# Mutating a nanobody against a Methylophilus BLUF domain-containing protein

Target sequence: MKFVLYTSVLNQEHYDVMAVPAIVRTARTENSIHGITGVLLFDGLNFTQYFEGQEEAVDVLWHNIQRDKRHKNIIVVLTGHQEGRLYDDWGMGYIDISDNEIDIESCISAADFSVDIFKQTISRLDVE

Starting nanobody: QVQLQESGGGLVQPGGSLRLSCAASGRIRRIIRMSWFRQAPGKEREFVATAVWGRGGTFYADSVQGRFTVSRDNAKNTVYLQMNSLKPEDTAVYYCAILALDLYGEPPAYWGQGTQVTVSS

Here is the predicted structure of the unmutated complex.
Amino acid sequence: MKFVLYTSVLNQEHYDVMAVPAIVRTARTENSIHGITGVLLFDGLNFTQYFEGQEEAVDVLWHNIQRDKRHKNIIVVLTGHQEGRLYDDWGMGYIDISDNEIDIESCISAADFSVDIFKQTISRLDVE
Amino acid sequence: QVQLQESGGGLVQPGGSLRLSCAASGRIRRIIRMSWFRQAPGKEREFVATAVWGRGGTFYADSVQGRFTVSRDNAKNTVYLQMNSLKPEDTAVYYCAILALDLYGEPPAYWGQGTQVTVSS
Repeated sequence: MKFVLYTSVLNQEHYDVMAVPAIVRTARTENSIHGITGVLLFDGLNFTQYFEGQEEAVDVLWHNIQRDKRHKNIIVVLTGHQEGRLYDDWGMGYIDISDNEIDIESCISAADFSVDIFKQTISRLDVE
Repeated sequence: QVQLQESGGGLVQPGGSLRLSCAASGRIRRIIRMSWFRQAPGKEREFVATAVWGRGGTFYADSVQGRFTVSRDNAKNTVYLQMNSLKPEDTAVYYCAILALDLYGEPPAYWGQGTQVTVSS
């Protein structure tokens, strides 16, 4: 499986209040069809997304994410290949982190950061 | 099941001020963002300002930067738009919109009915 973990910032210029709901709904529908699983985190300003799947499907999705004008300042945190999936049932999960219980930026900046540590960190969040 | 009620619109002379309010009510677990948009006759609806909850911040369209101030009252689920130095170009219906977390995990968005602001001498 190929995976990508990235961060980005919601584009405030020409903000559309429907942008986040539309991203979540589309990801759940289309990523399930293409065999992509993962999680999308949003804190009211910043996105953090992990997604995984077959390399060709991941590469197509990643290309589309980079072209999406609804966000900017896209930074790849980790990418690579791994055996199996971290998120096997959901298509794309959504986690609201606007209550600031976890500082994702500090988490992903740690010297020992890994995809497994990322999953452990977000498994403690209250899924709403 | 979330309702937004805007208030504070009206007729004002150029250079004048108005303060808009938007109160959210209903089944809201958490507010993520509350925003102001406006639509002038014959134009597309455009973004004006946002207040972001949590670690937050405020954001403004370039056309209102320095003249408008958005603020929030977290306890009342209310956002305000203080509009100063009003110009005829600010004439529009002003809409409140909310991005919130409901009980079922999607972050739904809701719109208010709008309030008219008219800047005319």

The site on this BLUF protein combines a loop carrying Q12, Y15 and V17, a helix running through V20 to R28, strand residues F42, Y94 and D96, and neighboring acidic loops. All structures and binding outcomes here are computed predictions, not assay measurements. Numbering is sequential along each chain, not by an antibody scheme.

Each mutant is compared with the reference, the best design so far. Mutated positions always belong to the binder.

## F59→G and I98→V

F59 in CDR2 rests against target Q12 and L45, while I98 in CDR3 only grazes V17. Versus the reference, the mutant is predicted to bind far worse. G59 makes no lasting contact, and binder R33 loses its contact with target L10 and hydrogen bond to Y15. Removing the ring probably leaves this edge unsupported.

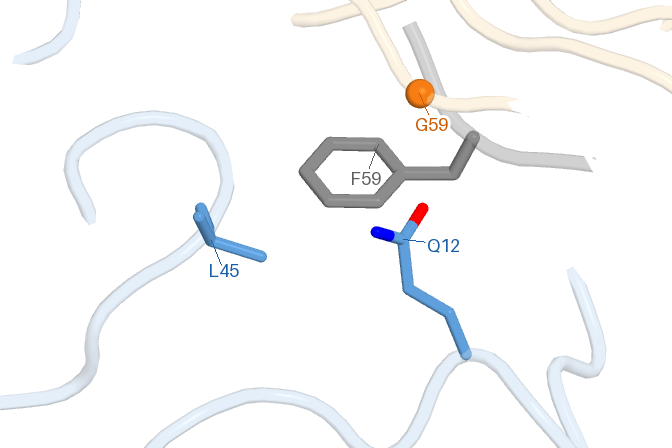
F59→G beside target Q12 and L45, with the old side chain gray, the new residue orange and the target blue. The close-ups each come from a single predicted structure, whose polar contacts are dashed; the text follows the consensus of the predictions, so the two can differ.

## E106→D and P107→E

In CDR3, E106 forms a salt bridge with target R28, and P107 lies against V24 and Y94. The predicted verdict is strongly unfavorable. The mutant has no reliable pose; a charge may sit poorly on proline's largely nonpolar patch.

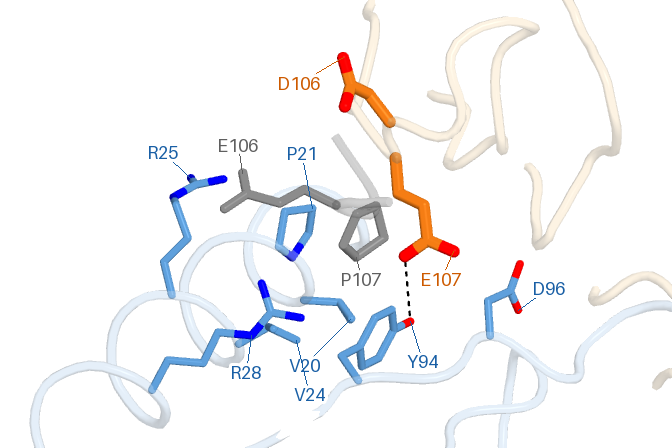
P107→E and E106→D near target V24, R28 and Y94.

## R55→D and P107→V

R55 in CDR2 hydrogen-bonds to target N100, and P107 meets V24 and Y94. The mutant is modelled as about as good a binder as the reference, which stays unchanged. D55 has no stable partner, V107 retains Y94, and binder R29 gains a salt bridge to target D126, perhaps offsetting the losses.

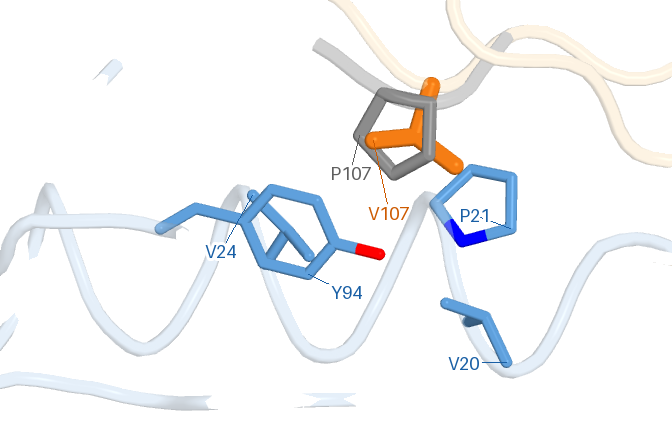
P107→V near target V20, P21, V24 and Y94.

## F59→N and A97→F

F59 covers target Q12 and L45, and A97 in CDR3 touches V17. The mutant is expected to bind far less avidly than the reference. Its placement is uncertain. Losing one ring could cost packing, while adding the other could crowd target V17.

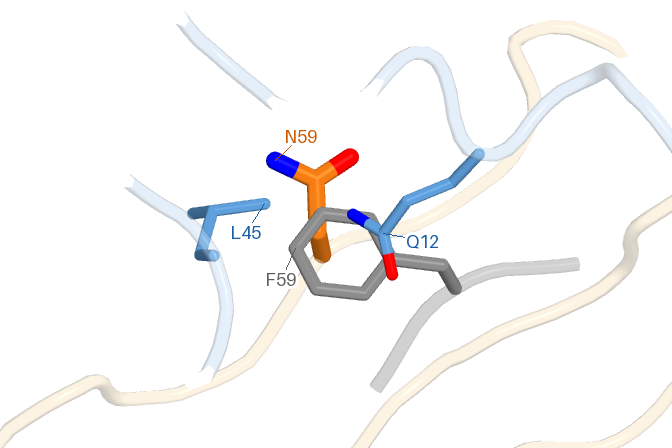
F59→N beside target Q12 and L45.

## R55→E and L99→M

R55 bonds to target N100, and L99 in CDR3 nestles against V20 and P21. With these mutations, predicted affinity falls sharply. No dependable pose emerges. An acid at 55 appeared in an earlier neutral mutant, so suspicion leans toward methionine fitting the helix less well than branched leucine.

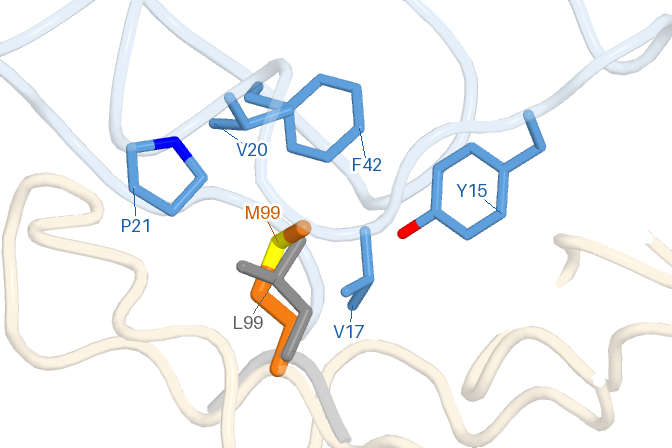
L99→M, overlaid on the reference pose, near target V17, V20 and P21.

## L101→F and G105→A

In CDR3, L101 leans on target D96, and G105 brushes Y94. Versus the reference, computed binding is much worse. Both replacements make only glancing contacts. The binder also loses E106's bridge to target R28, P107's contact with Y94 and R30's bond to S98, suggesting that added bulk displaces the loop.

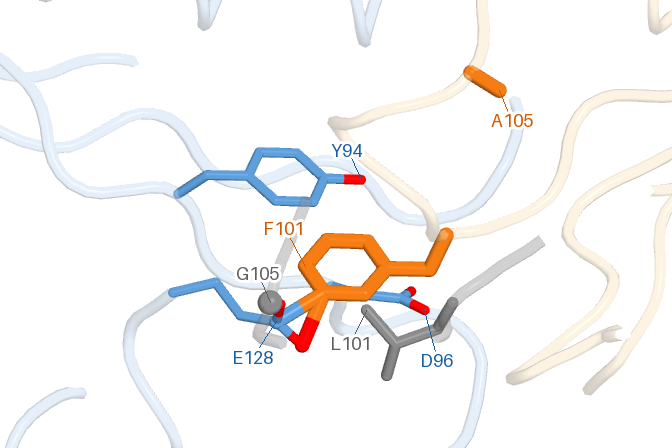
L101→F and G105→A near target Y94, D96 and E128.

## R29→N and L99→F

R29 in CDR1 pairs with target E128, and L99 contacts V20 and P21. The modelled verdict is heavily unfavorable. With no trustworthy pose, either the lost charge or a ring ill-fitted to the helix could be responsible.

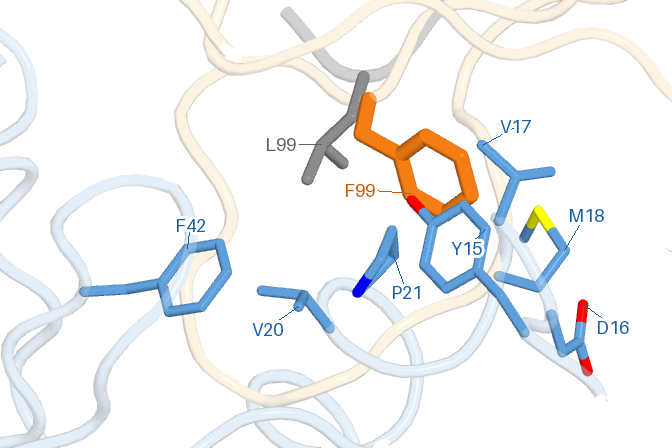
L99→F, overlaid on the reference pose, near target V20, P21 and F42.

## R30→Q and A109→M

R30 in CDR1 forms salt bridges with target D96 and D99 and hydrogen-bonds to S98. A109 in CDR3 touches target V17. The mutant is predicted to be a far worse binder than the reference. Its pose is unresolved, but glutamine cannot balance the two acids, and methionine may need more room than is available.

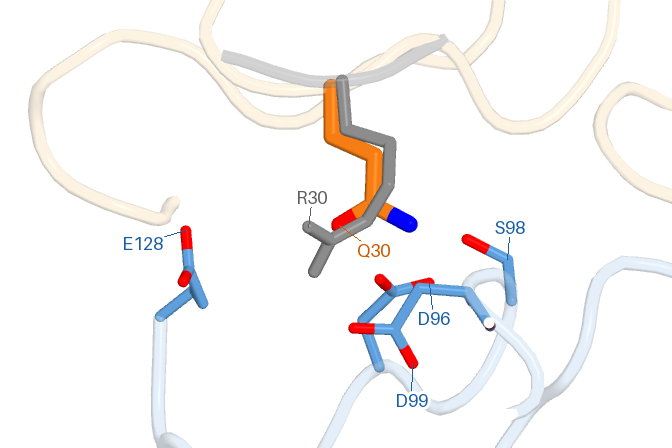
R30→Q, overlaid on the reference pose, near target D96, S98 and D99.

## R33→K and L101→F

R33 in CDR1 lies along target L10 and Y15, hydrogen-bonding to Q12, Y15 and the G44 backbone. L101 meets target D96. The mutant is expected to bind much less avidly than the reference. No convincing pose results. Lysine keeps the charge without arginine's spread of hydrogen-bond donors, though F101 is also suspect.

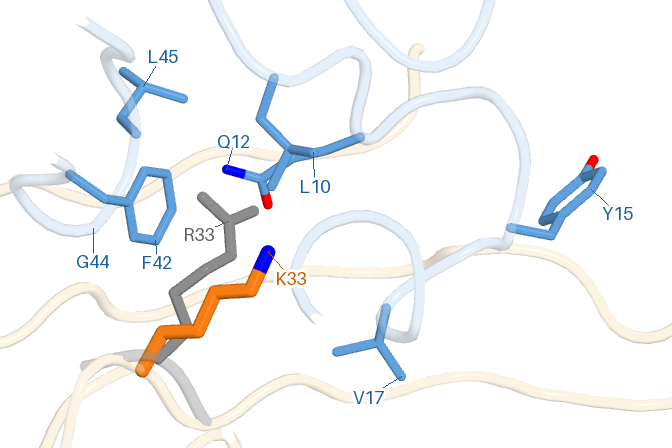
R33→K among target L10, Q12, Y15 and G44.

## G54→S and E106→D

G54 in CDR2 skims target S98, and E106 pairs with R28. With these mutations, predicted affinity rises, and both are carried into the new reference. S54 hydrogen-bonds to the target's S98 backbone, while D106 keeps the salt bridge. Binder R55 gains contact with target D43, and P107 with V20. The new bond and shorter acid may seat the loops more closely. Aspartate's presence here also points toward P107→E as the earlier problem.

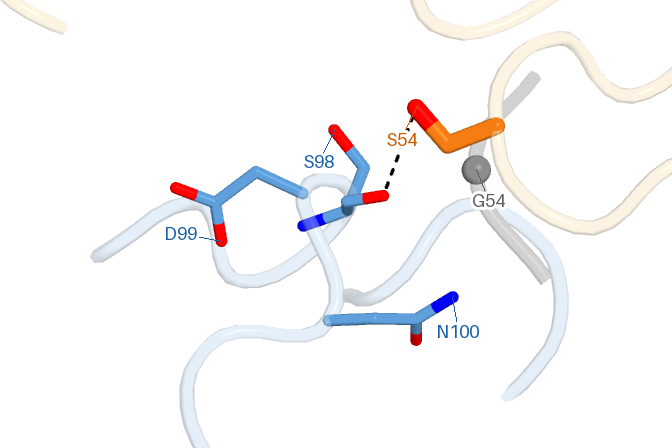
G54→S beside target S98, D99 and N100.

## R33→Q and L101→I

R33 links target L10, Q12, Y15 and G44, and L101 rests on D96. Versus the reference, the mutant is predicted to bind far worse. Q33 keeps bonds to target Y15 and G44 but misses L10 and Q12; I101 touches Y94 and D96. Binder S35 loses target Y15, and R30 loses S98. Despite some new contacts elsewhere, glutamine seems too short to replace arginine.

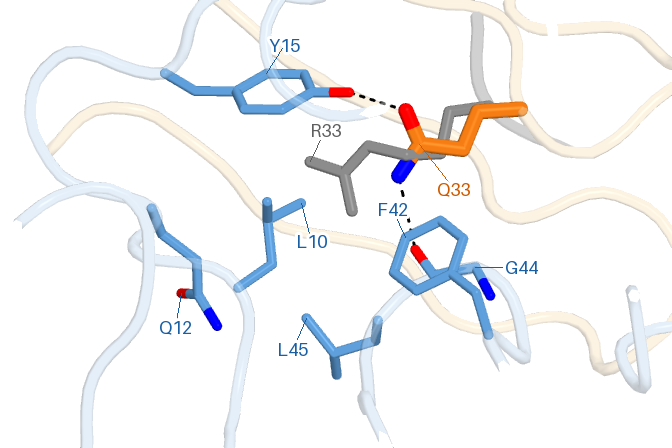
R33→Q among target L10, Q12, Y15 and G44.

## I32→H and F59→Y

I32 in CDR1 sits against target F42 and D96, and F59 against Q12 and L45. The computed verdict is strongly unfavorable. The mutant cannot be placed with confidence. Both mutations add polarity to packing surfaces, which may be costly.

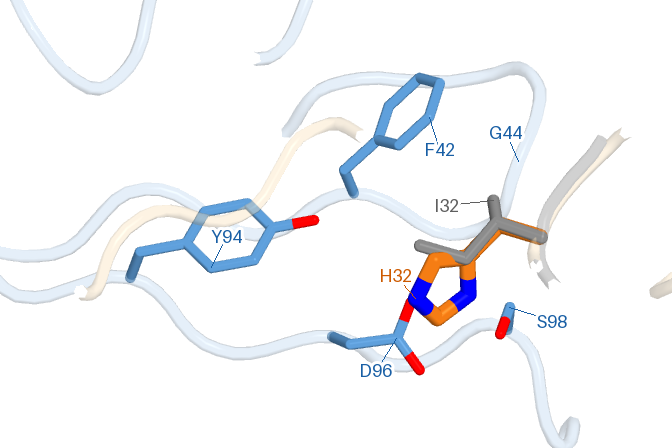
I32→H, overlaid on the reference pose, near target F42 and D96.

## V52→A and P108→E

V52 in CDR2 touches target G44, and P108 in CDR3 grazes P21. The mutant is modelled as a better binder than the reference and replaces it, keeping both mutations. A52 still meets target G44, while E108 only brushes P21 and R25. Binder R33 now lies against target G44, and T50 reaches Q12 and Y15, although R30's bond to S98 and F59's contact with L45 disappear. The smaller alanine may allow a closer approach, but neither mutation is tested alone.

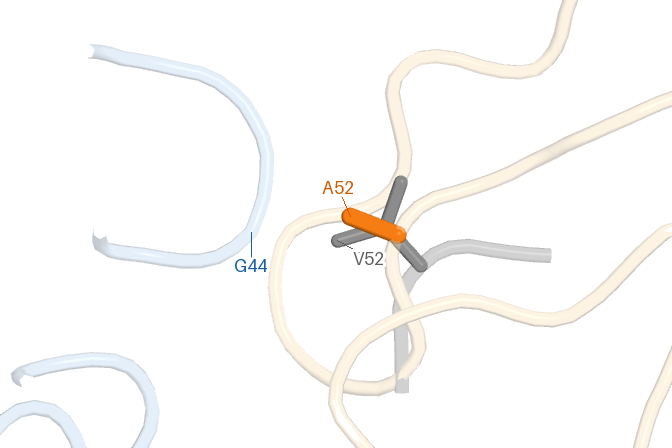
V52→A beside target G44.

## R33→Q and S35→V

R33 now contacts target L10, Y15, F42 and G44, bonding to Q12 and the G44 backbone. S35 in CDR1 touches target Y15. The mutant is expected to bind far less avidly than the reference. V35 retains target Y15, but Q33 reaches only Y15 and G44. Binder T50 loses target Q12, A52 loses G44, and R55 loses a salt bridge to D43. Scattered gains apparently cannot replace the network around arginine.

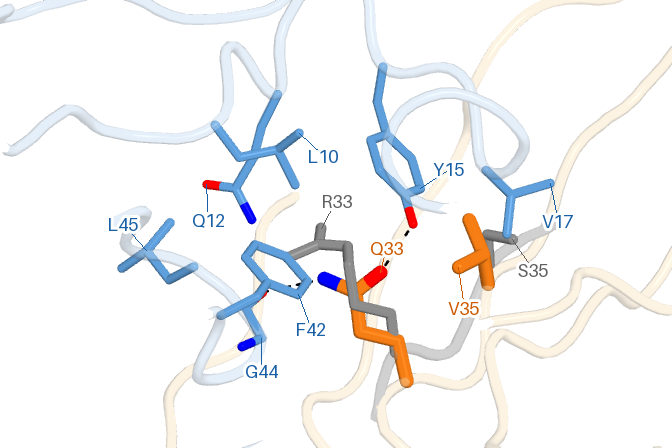
R33→Q and S35→V near target L10, Q12, Y15, F42 and G44.

## R33→T and D106→E

R33 spans the target from L10 to G44, and D106 pairs with R28. With these mutations, predicted affinity drops steeply. E106 keeps the bridge, but T33 touches only target G44. The pose shifts: binder R29 picks up target D126 and E128, while I32 loses D96 and S35 loses Y15. Threonine is probably too small to anchor CDR1.

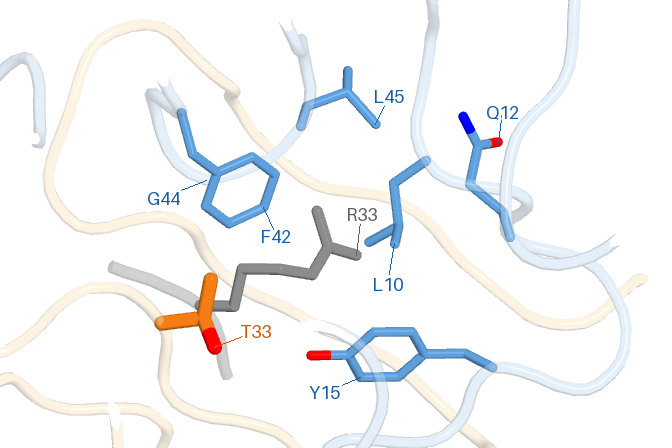
R33→T near target Q12, Y15, F42 and G44.

## L101→Q and P107→V

L101 contacts target D96, and P107 covers V20, V24 and Y94. Versus the reference, computed binding is far worse. Q101 makes only faint contacts, V107 meets target P21 and Y94, and the D106 bridge to target R28 breaks. Valine appeared in an earlier neutral mutant, so glutamine is the likelier cause, though the reference has since changed.

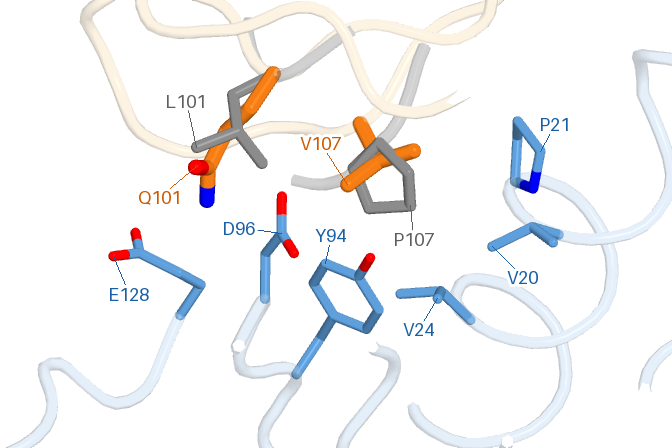
P107→V and L101→Q near target V20, V24, Y94 and D96.

## The final design

The best design carries V52→A, G54→S, E106→D and P108→E. It has a confidently modelled interface and is predicted to bind far better than the starting nanobody.

Final sequence: QVQLQESGGGLVQPGGSLRLSCAASGRIRRIIRMSWFRQAPGKEREFVATAAWSRGGTFYADSVQGRFTVSRDNAKNTVYLQMNSLKPEDTAVYYCAILALDLYGDPEAYWGQGTQVTVSS

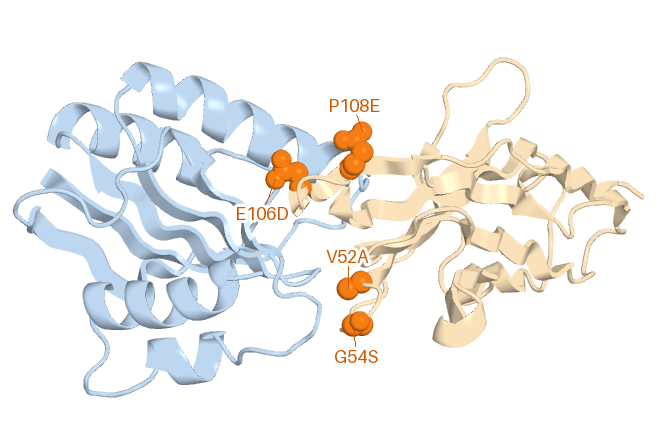
The final complex, with the target pale blue, the binder pale orange and side chains that differ from the start as orange spheres.

## What this target wants

Because the mutations come in pairs, individual preferences remain inferences. The predictions favor arginine at binder position 33, reaching across target L10, Q12, Y15, F42 and G44. They also favor matched charges: binder R30 against target D96 and D99, R55 near D43, and an acid at 106 facing R28.

Nonpolar binder residues supply the packing: I32 on target F42, F59 beside Q12, L99 and P107 against the helix, and L101 by D96. Target Y15 is surrounded by binder S35, F37, F47 and T50, and target V17 by A97, A109 and W111. Small residues at 52 and 54, with glutamate at 108, accompany the predicted gains.

The predictions argue against replacing R33, even with lysine, or removing R30's charge. They also discourage exchanging F59 or either CDR3 leucine, enlarging the alanines beside target V17, and placing a charge at 107.